User: I have a 65-residue minibinder for a DUF2190 domain-containing protein from Methylobacterium. How does it sit on the target?

Target sequence: MATNTAPVQPPAREYRAQVSHTVRRSVSFSDSTFVMPASIPAGALITSTQVLVATAFSAGAALTVGSAPGGNDIVAAADSAVTAAGVKRPDTATLKGPLAADTTLYGTITGGPAAGQAVVVFHYVPNNDA

Starting binder: SSEEEEEEMRELVEIFLEEFLKNAKSSESFEELMETFMKLVEENFPDFDREEAMEMFEEKWKERS

A model of the two together, with the target as the first chain:
């Protein structure tokens, strides 16, 4: 049988494990719900989760992020700590994966705040293809 | 790796700075905002180089002014 004695395989990109993606969204007190601007693909690992609070939300406010609308399996309300400025690192879902499916991230802002501004940030590493 | 962690930290500082300045009042001076920002960086990013944070602030301020 023929052998492939001179195959020029395509150049492999061995940097896939180095490719970290960022999904971020600015949110304010006037947003009751939000959706992150990109889904995280199946097989991916969420390597970090931060809430960067630029302006403290009014007392009683909380922020959630979940894999379903209204859910909080990624950022729990008690972990969000959005009533004080600073960087919050919720620890209940800081590393997530490998994800079973392409996952849209759904957020809520509760407590009806009259002030507040933050950026929600996720970093992830996608699974190598297949 | 620590290089990847440093790059992620710089990205977060930049994102935070952009949001911080987006909400700054026009009545607040460069010095007031720099002082507040640097305090927040020291509290939330204690391993981030202080001089680099100041340079980032100055660049963003110049772009908005």
């Amino acid at each position: 049988m023929a052998t492939n004695t001179a195959p020029v395989q395509p150049p492999a990109r061995e940097y896939r494990a180095q490719v970290s993606h960022t999904v971020r969204r600015s949110v304010s007190f006037s947003d009751s719900t939000f959706v992150m601007p990109a889904s995280i693909p199946a097989g991916a690992l969420i390597t970090s989760t931060q809430v960067l609070v630029a302006t403290a939300f009014s007392a009683g406010a909380a922020l959630t992020v979940g894999s379903a609308p209204g859910g909080n399996d990624i950022v729990a309300a008690a972990d969000s700590a959005v009533t004080a400025a600073g960087v919050k690192r919720p620890d209940t879902a800081t590393l997530k994966g490998p994800l079973a499916a392409d996952t849209t991230l759904y957020g809520t802002i509760t407590g009806g705040p009259a002030a507040g501004q933050a950026v929600v940030v996720f970093h992830y590493v996608p699974n190598n293809d297949a | 790796s620590s290089e990847e962690e440093e790059e992620e930290m710089r990205e977060l500082v930049e994102i935070f700075l952009e949001e911080f300045l987006k909400n700054a009042k026009s009545s607040e001076s460069f010095e007031e905002l720099m002082e507040t920002f640097m305090k927040l960086v020291e509290e939330n990013f204690p391993d981030f180089d202080r001089e680099e944070a100041m340079e980032m602030f100055e660049e963003k301020w110049k772009e908005r002014s």

Reply: All structures and binding effects here are computed predictions, not experimental measurements. The binder lays its first helix across the target's strands. Binder Leu12, Ile15 and Phe16 cover a hydrophobic patch formed by target Leu52, Val119 and Val121. Polar contacts surround it: binder Glu8 hydrogen-bonds to target Ser48, Glu11 to target Thr22 and His123, and Glu19 to target Ser26 and Gln117, while Glu18 forms a salt bridge with target Arg24. Binder Asn44, on the second helix, and Phe45, just beyond it, rest against target Val87.

User: What do Glu4→His, Glu7→Arg and Glu35→Ala do to this binder?

Reply: Glu4 grazes target Gln18, and the other two have no lasting target contact. Predicted affinity is essentially unchanged, so the starting design remains the current lead. His4 only brushes target Ser20, and all three positions are probably too peripheral to matter much.

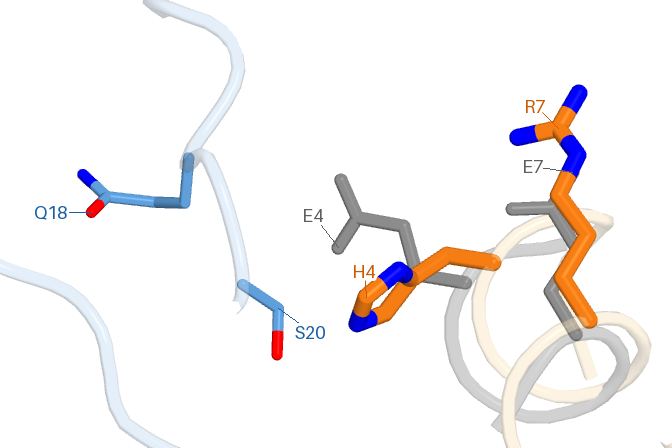
Glu4→His and Glu7→Arg, with old side chains gray, new ones orange, and target Gln18 and Ser20 blue. Here and below, any dashes link polar atoms that lie close in one sampled model; some don't hold up in repeat predictions, and the text doesn't count them.

User: What about Glu8→Tyr with Glu19→Gln?

Reply: Glu8 bonds to target Ser48 and leans on His123; Glu19 bonds to target Ser26 and Gln117. Predicted affinity decreases sharply. The candidate has no reliable placement on the target, so its contacts cannot tell us which substitution is responsible.

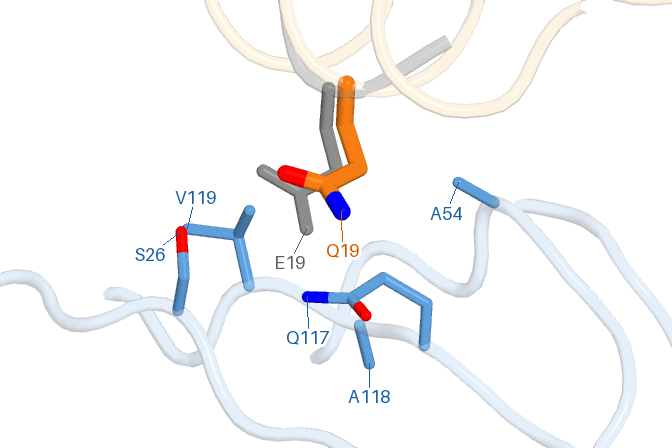
Glu19→Gln with target Ser26, Ala54 and Gln117.

User: And Glu11→Tyr, Ile15→Tyr and Asn23→Ser?

Reply: Glu11 bonds to target Thr22 and His123, Ile15 covers target Arg24 and the hydrophobic patch, and Asn23 touches target Gln117. The predicted loss is large. Tyr11 makes no steady contact, although Tyr15 bonds to target Arg24 and Ser23 to target Thr55. Binder Glu8 loses its hydrogen bond and Glu18 its salt bridge, suggesting that the bulky rings shift the helix.

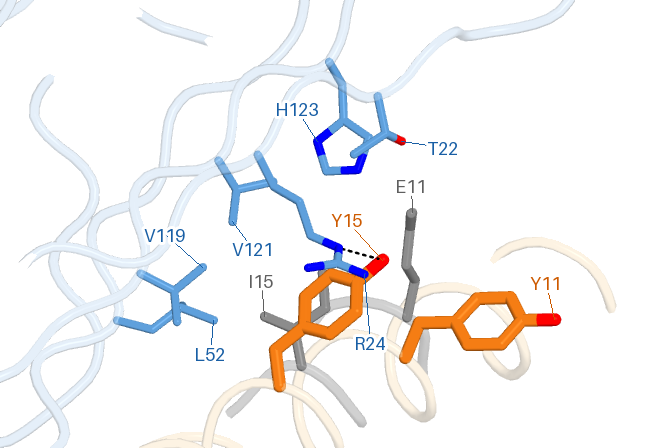
Ile15→Tyr and Glu11→Tyr with target Thr22, Arg24, Leu52 and His123.

User: How does Glu19→Leu with Asn23→Thr fare?

Reply: Both original residues touch target Gln117, and Glu19 also bonds to target Ser26. The modelled interaction gets weaker. Thr23 still meets Gln117, and Leu19 lies against target Ala54, Ala118 and Val119. Leucine's side chain cannot hydrogen-bond, which likely contributes to the loss.

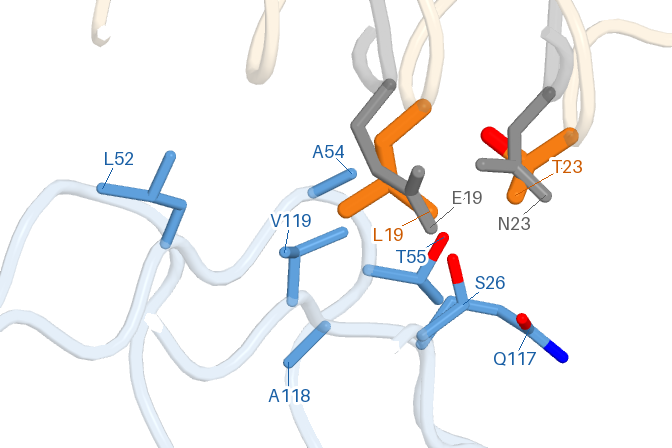
Glu19→Leu and Asn23→Thr with target Ala54, Gln117 and Val119.

User: Suppose Glu11→Tyr is paired with Glu19→Gln.

Reply: These glutamates bond at opposite ends of the site, to target Thr22 and His123 and to target Ser26 and Gln117. Predicted affinity decreases greatly. Tyr11 keeps the bond to Thr22 and Gln19 the bond to Gln117, but those to His123 and Ser26 disappear. Loosening both ends probably outweighs a new bond from binder Asn23 to target Gln117.

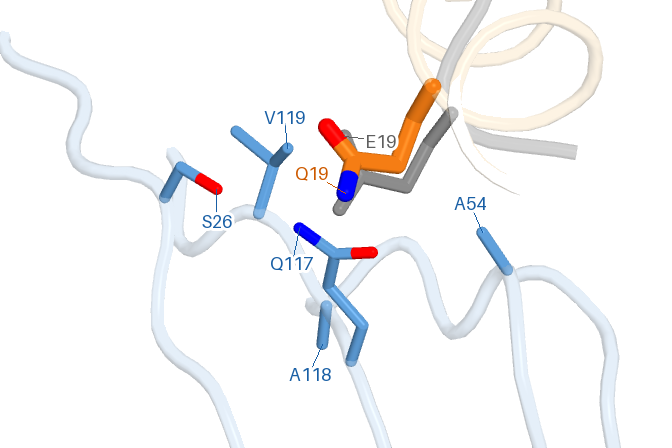
Glu19→Gln beside target Ser26, Gln117 and Val119.

User: What happens with Glu8→Arg, Glu19→Phe and Asn23→Gly?

Reply: Glu8 bonds to target Ser48, while Glu19 and Asn23 meet target Gln117. The modelled interaction gets much weaker, and no dependable binding arrangement emerges. Removing two hydrogen-bonding carboxylates is a plausible cause.

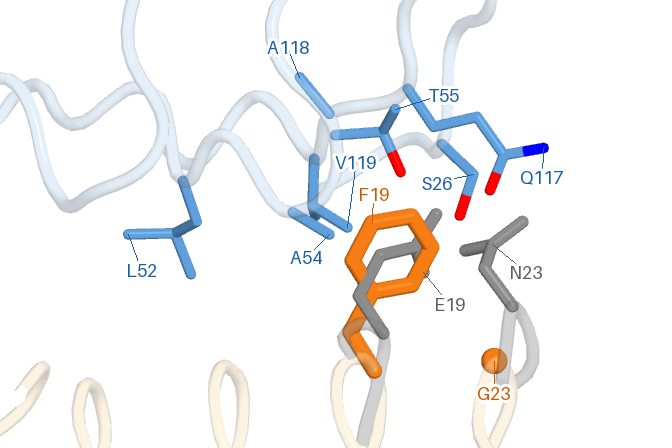
Glu19→Phe and Asn23→Gly with target Ser26, Thr55 and Gln117.

User: How about Phe16→Leu and Glu19→Thr?

Reply: Phe16 rests on target Leu52, and Glu19 bridges target Ser26 and Gln117. There is a predicted loss. Leu16 touches target Leu52 and Ala54, while Thr19 stays against the surface but makes neither hydrogen bond. Threonine may be too short, though the pairing prevents firm blame.

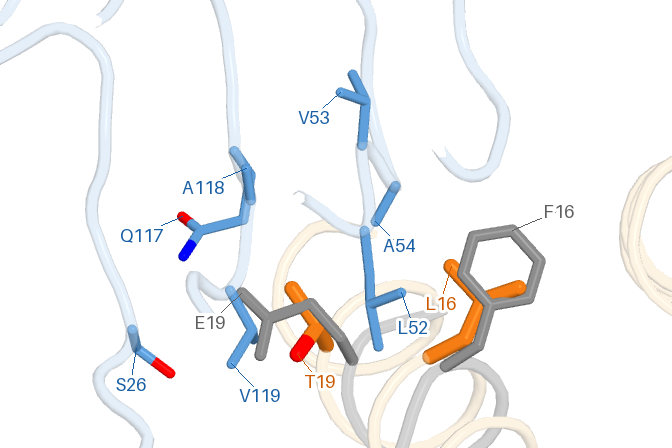
Glu19→Thr and Phe16→Leu with target Ser26, Leu52, Ala54 and Gln117.

User: And Leu12→Ile with Glu19→Met?

Reply: Leu12 nestles among target Gln50, Leu52, Val121 and His123; Glu19 bonds to target Ser26 and Gln117. Predicted affinity decreases steeply, leaving the binder's position uncertain. Methionine lacks the carboxylate, and isoleucine's branch near the backbone may fit poorly.

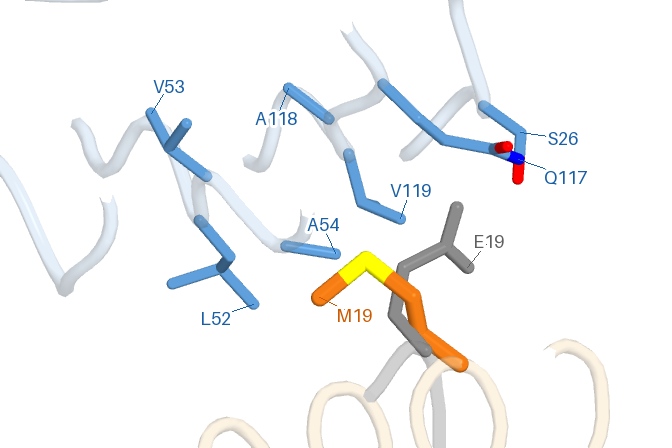
Glu19→Met with target Ser26, Ala54 and Gln117.

User: What comes of Glu11→Gln, Ile15→Val and Glu19→Asp?

Reply: The glutamates hydrogen-bond on either side of the target's hydrophobic patch, where Ile15 sits. The predicted loss is large, with no trustworthy placement. Each substitution is conservative, but removing a charge and shortening two side chains may be too much at once.

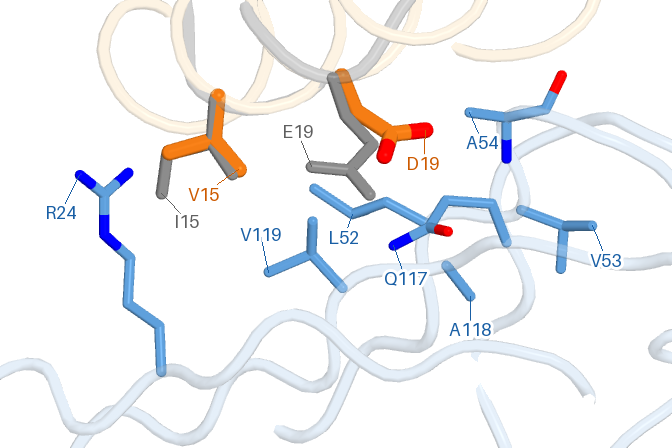
Glu19→Asp and Ile15→Val, overlaid on the earlier design's pose, with target Arg24, Leu52 and Gln117.

User: What about Glu8→Asp, Glu19→Gln and Asn23→Phe?

Reply: Glu8 bonds to target Ser48, and the other two contact target Gln117. The modelled interaction gets far weaker. The binder's placement is too doubtful to explain why, although the result matches the other candidates carrying Gln19.

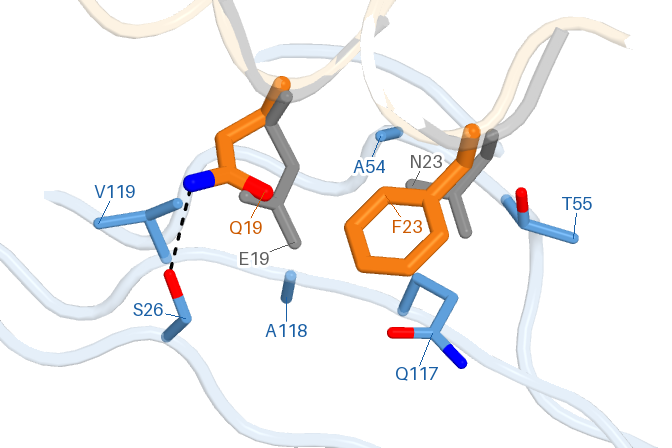
Glu19→Gln and Asn23→Phe with target Ser26, Thr55 and Gln117.

User: And Glu7→Arg, Ile15→Leu and Phe16→Leu?

Reply: Glu7 has no steady partner, Ile15 touches target Arg24, Leu52, Val119 and Val121, and Phe16 touches target Leu52. Predicted affinity increases, and this candidate becomes the current lead, carrying all three substitutions forward. Leu15 keeps those contacts except Val119, and Leu16 adds target Ala54. Binder Glu19 now also presses against target Ser26, while Glu18 loses its salt bridge. Since Arg7 still has no partner, the leucines probably seat the helix better, but neither is tested alone.

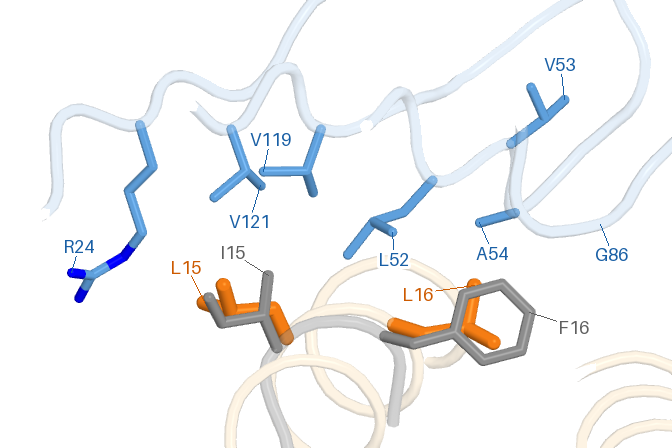
Ile15→Leu and Phe16→Leu with target Arg24, Leu52, Ala54 and Val121.

User: From there, what do Glu11→Asp, Leu15→Phe and Glu19→Arg do?

Reply: Glu11 bonds to target Thr22 and His123, Leu15 meets target Arg24, Leu52 and Val121, and Glu19 bonds to target Ser26 and Gln117. A large predicted loss follows, without a credible bound arrangement. Shorter reach, extra bulk and reversed charge could each contribute.

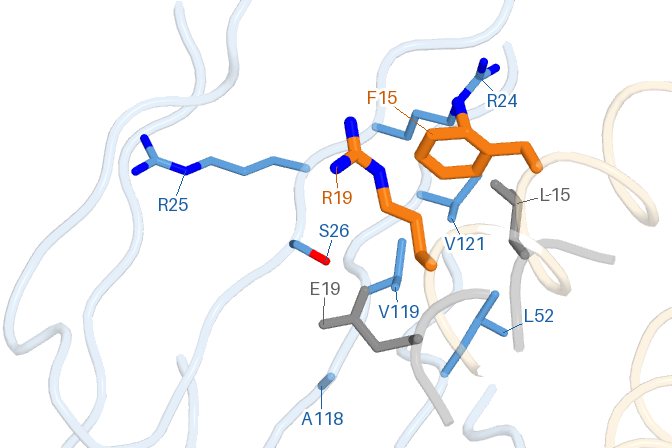
Glu19→Arg and Leu15→Phe with target Arg24, Ser26 and Leu52.

User: How do Leu12→Lys, Glu19→Lys and Phe20→Tyr fare?

Reply: Leu12 contacts target Gln50, Leu52 and Val121, Glu19 holds target Ser26 and Gln117, and Phe20 skims target Ala54. Predicted affinity decreases sharply, and the binder finds no clear position. Burying lysine's charge against the hydrophobic patch is probably costly, as is losing the carboxylate.

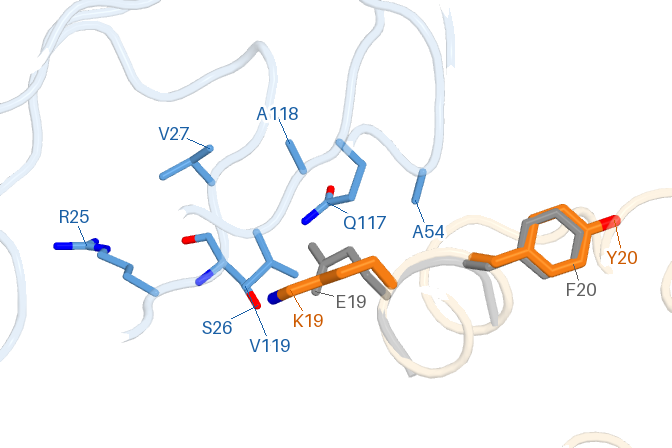
Glu19→Lys and Phe20→Tyr, overlaid on the earlier design's pose, with target Ser26, Ala54 and Gln117.

User: What about Glu19→Asp with Lys22→Arg?

Reply: Both original residues bond to target Ser26, and Glu19 also to target Gln117. The modelled interaction gets weaker. Those bonds survive, and Asp19 adds one to the backbone of target Ala118, but it no longer lies against target Ala54. The shorter side chain may fill the site less well, though Arg22 could also matter.

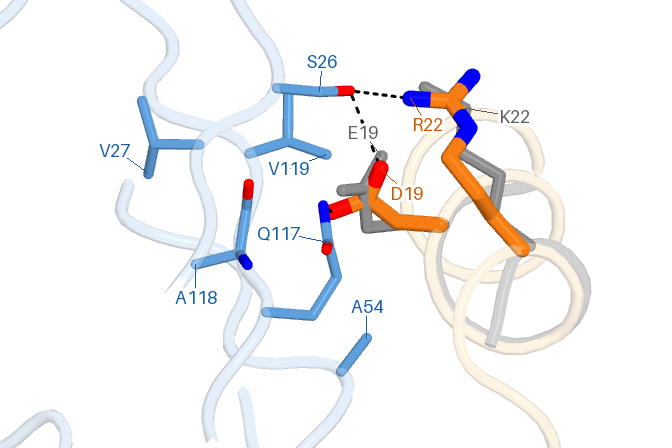
Glu19→Asp and Lys22→Arg with target Ser26, Gln117 and Ala118.

User: And Leu12→Val with Glu19→Gln?

Reply: Leu12 reaches target Gln50, Leu52 and Val121, and Glu19 links target Ser26 and Gln117. The predicted loss is large. Val12 falls short of Val121, Gln19 makes neither hydrogen bond, and binder Lys22 lets go of Ser26. Both the hydrophobic and polar contacts seem to suffer.

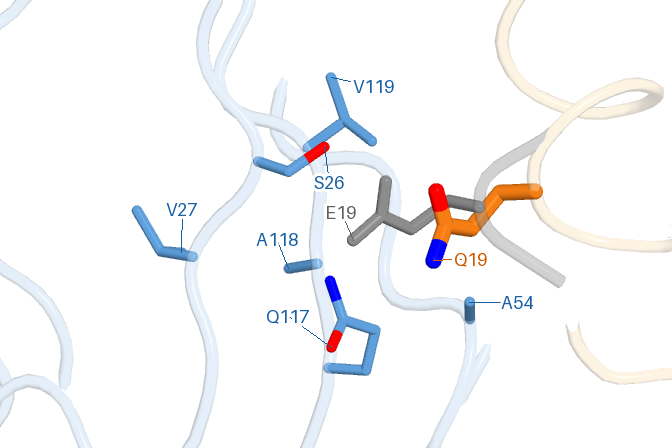
Glu19→Gln with target Ser26, Ala54 and Val119.

User: What happens with Leu12→His and Leu40→Lys?

Reply: Leu12 sits on the hydrophobic patch, and Leu40, on the second helix, touches target Ala85. Predicted affinity decreases greatly, with no reliable placement even though Glu19 is retained. Polar side chains probably suit one or both of these nonpolar spots poorly.

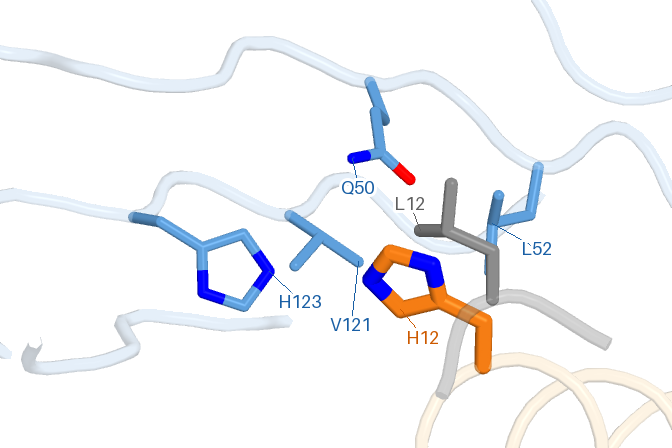
Leu12→His with target Gln50, Leu52, Val121 and His123.

User: How about Glu8→Met and Asn23→Gly?

Reply: In the current lead, Glu8 leans on target His123 without bonding to Ser48, and Asn23 bonds to target Gln117. The modelled interaction gets stronger, so both substitutions join the current lead. Met8 lies against His123, while Gly23 hardly reaches Gln117. Methionine may cover the ring without the cost of burying a charge, but the contacts do not clearly explain the gain or separate the two substitutions.

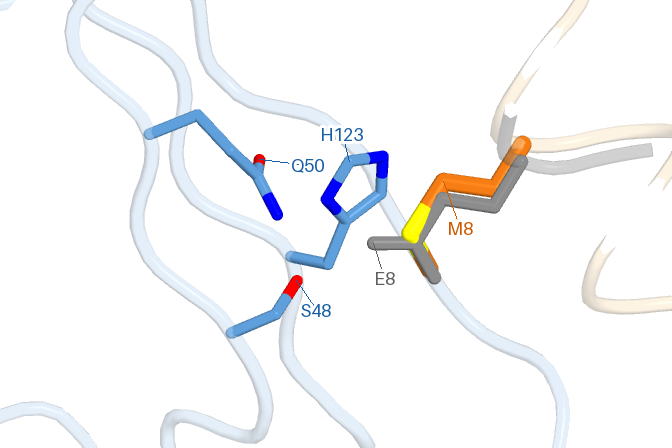
Glu8→Met with target Ser48, Gln50 and His123.

User: And Leu16→Gln, Glu19→Arg and Leu40→Phe?

Reply: Leu16 covers target Leu52 and Ala54, Glu19 bonds to target Ser26 and Gln117, and Leu40 meets target Ala85. There is a large predicted loss, and the bound arrangement is uncertain. A polar group on the patch and a reversed charge are plausible causes.

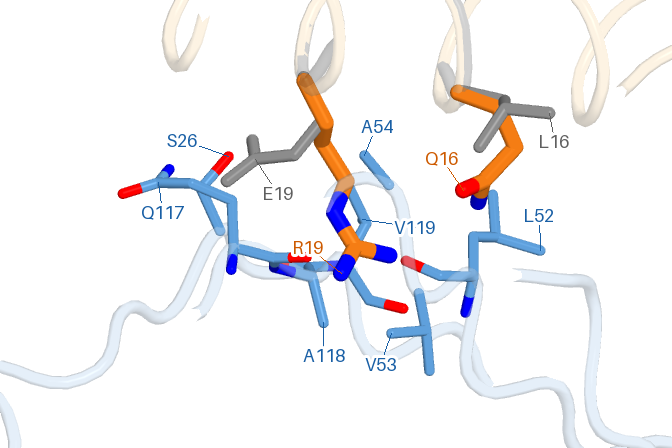
Glu19→Arg and Leu16→Gln, overlaid on the earlier design's pose, with target Ser26, Leu52 and Ala54.

User: What do Glu4→His and Arg10→Lys do?

Reply: Neither original residue has a lasting target contact. Predicted affinity holds about level, and the current lead stays. The replacements make no steady contact either, which likely explains the result.

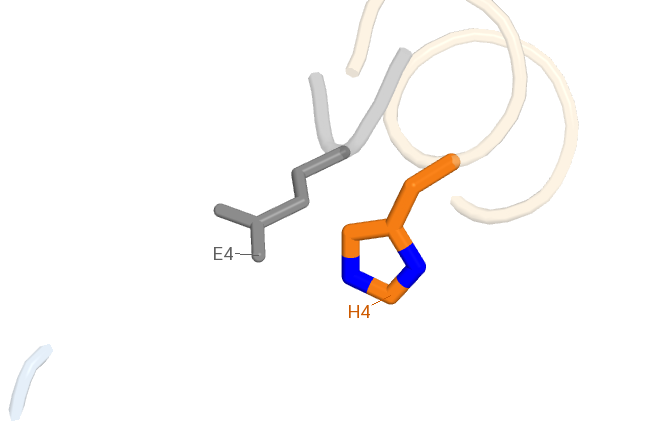
Glu4→His, with no target residue close enough to be drawn.

User: Which design comes out best overall?

Reply: The current lead, with Glu7→Arg, Glu8→Met, Ile15→Leu, Phe16→Leu and Asn23→Gly. It shows a large predicted gain over the start, and its interface is modelled with confidence.

Final binder: SSEEEERMMRELVELLLEEFLKGAKSSESFEELMETFMKLVEENFPDFDREEAMEMFEEKWKERS

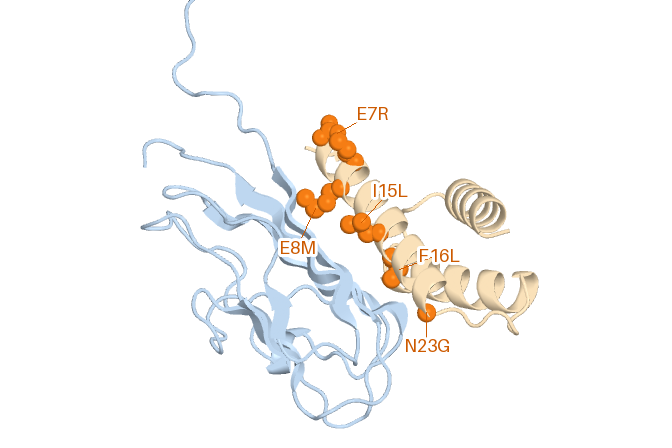
The final complex, with the target pale blue, the binder pale orange, and side chains that differ from the start as orange spheres.

User: So what does this target want from a binder?

Reply: The predictions favor a helix with an aliphatic middle and a hydrogen-bonding glutamate on each side. Binder Leu12 covers target Gln50, Leu52 and Val121, Leu16 covers target Leu52 and Ala54, and Leu15 lies against target Arg24. Binder Glu11 bonds to target Thr22 and His123. Binder Glu19 bonds to target Ser26 and Gln117 while filling the space by Ala54, Ala118 and Val119. Every candidate replacing either glutamate shows a predicted loss, although each also carries other substitutions.

Around this core, binder Lys22 bonds to target Ser26, and binder Leu40, Asn44 and Phe45 cover target Ala85 through Val87. Met8 and Gly23 are favored as a pair, while binder positions 4, 7, 10 and 35 appear tolerant. The predictions argue against shortening, neutralizing or reversing the charge of Glu11 and Glu19, against polar or beta-branched residues at binder position 12, and against aromatic rings at 11 and 15.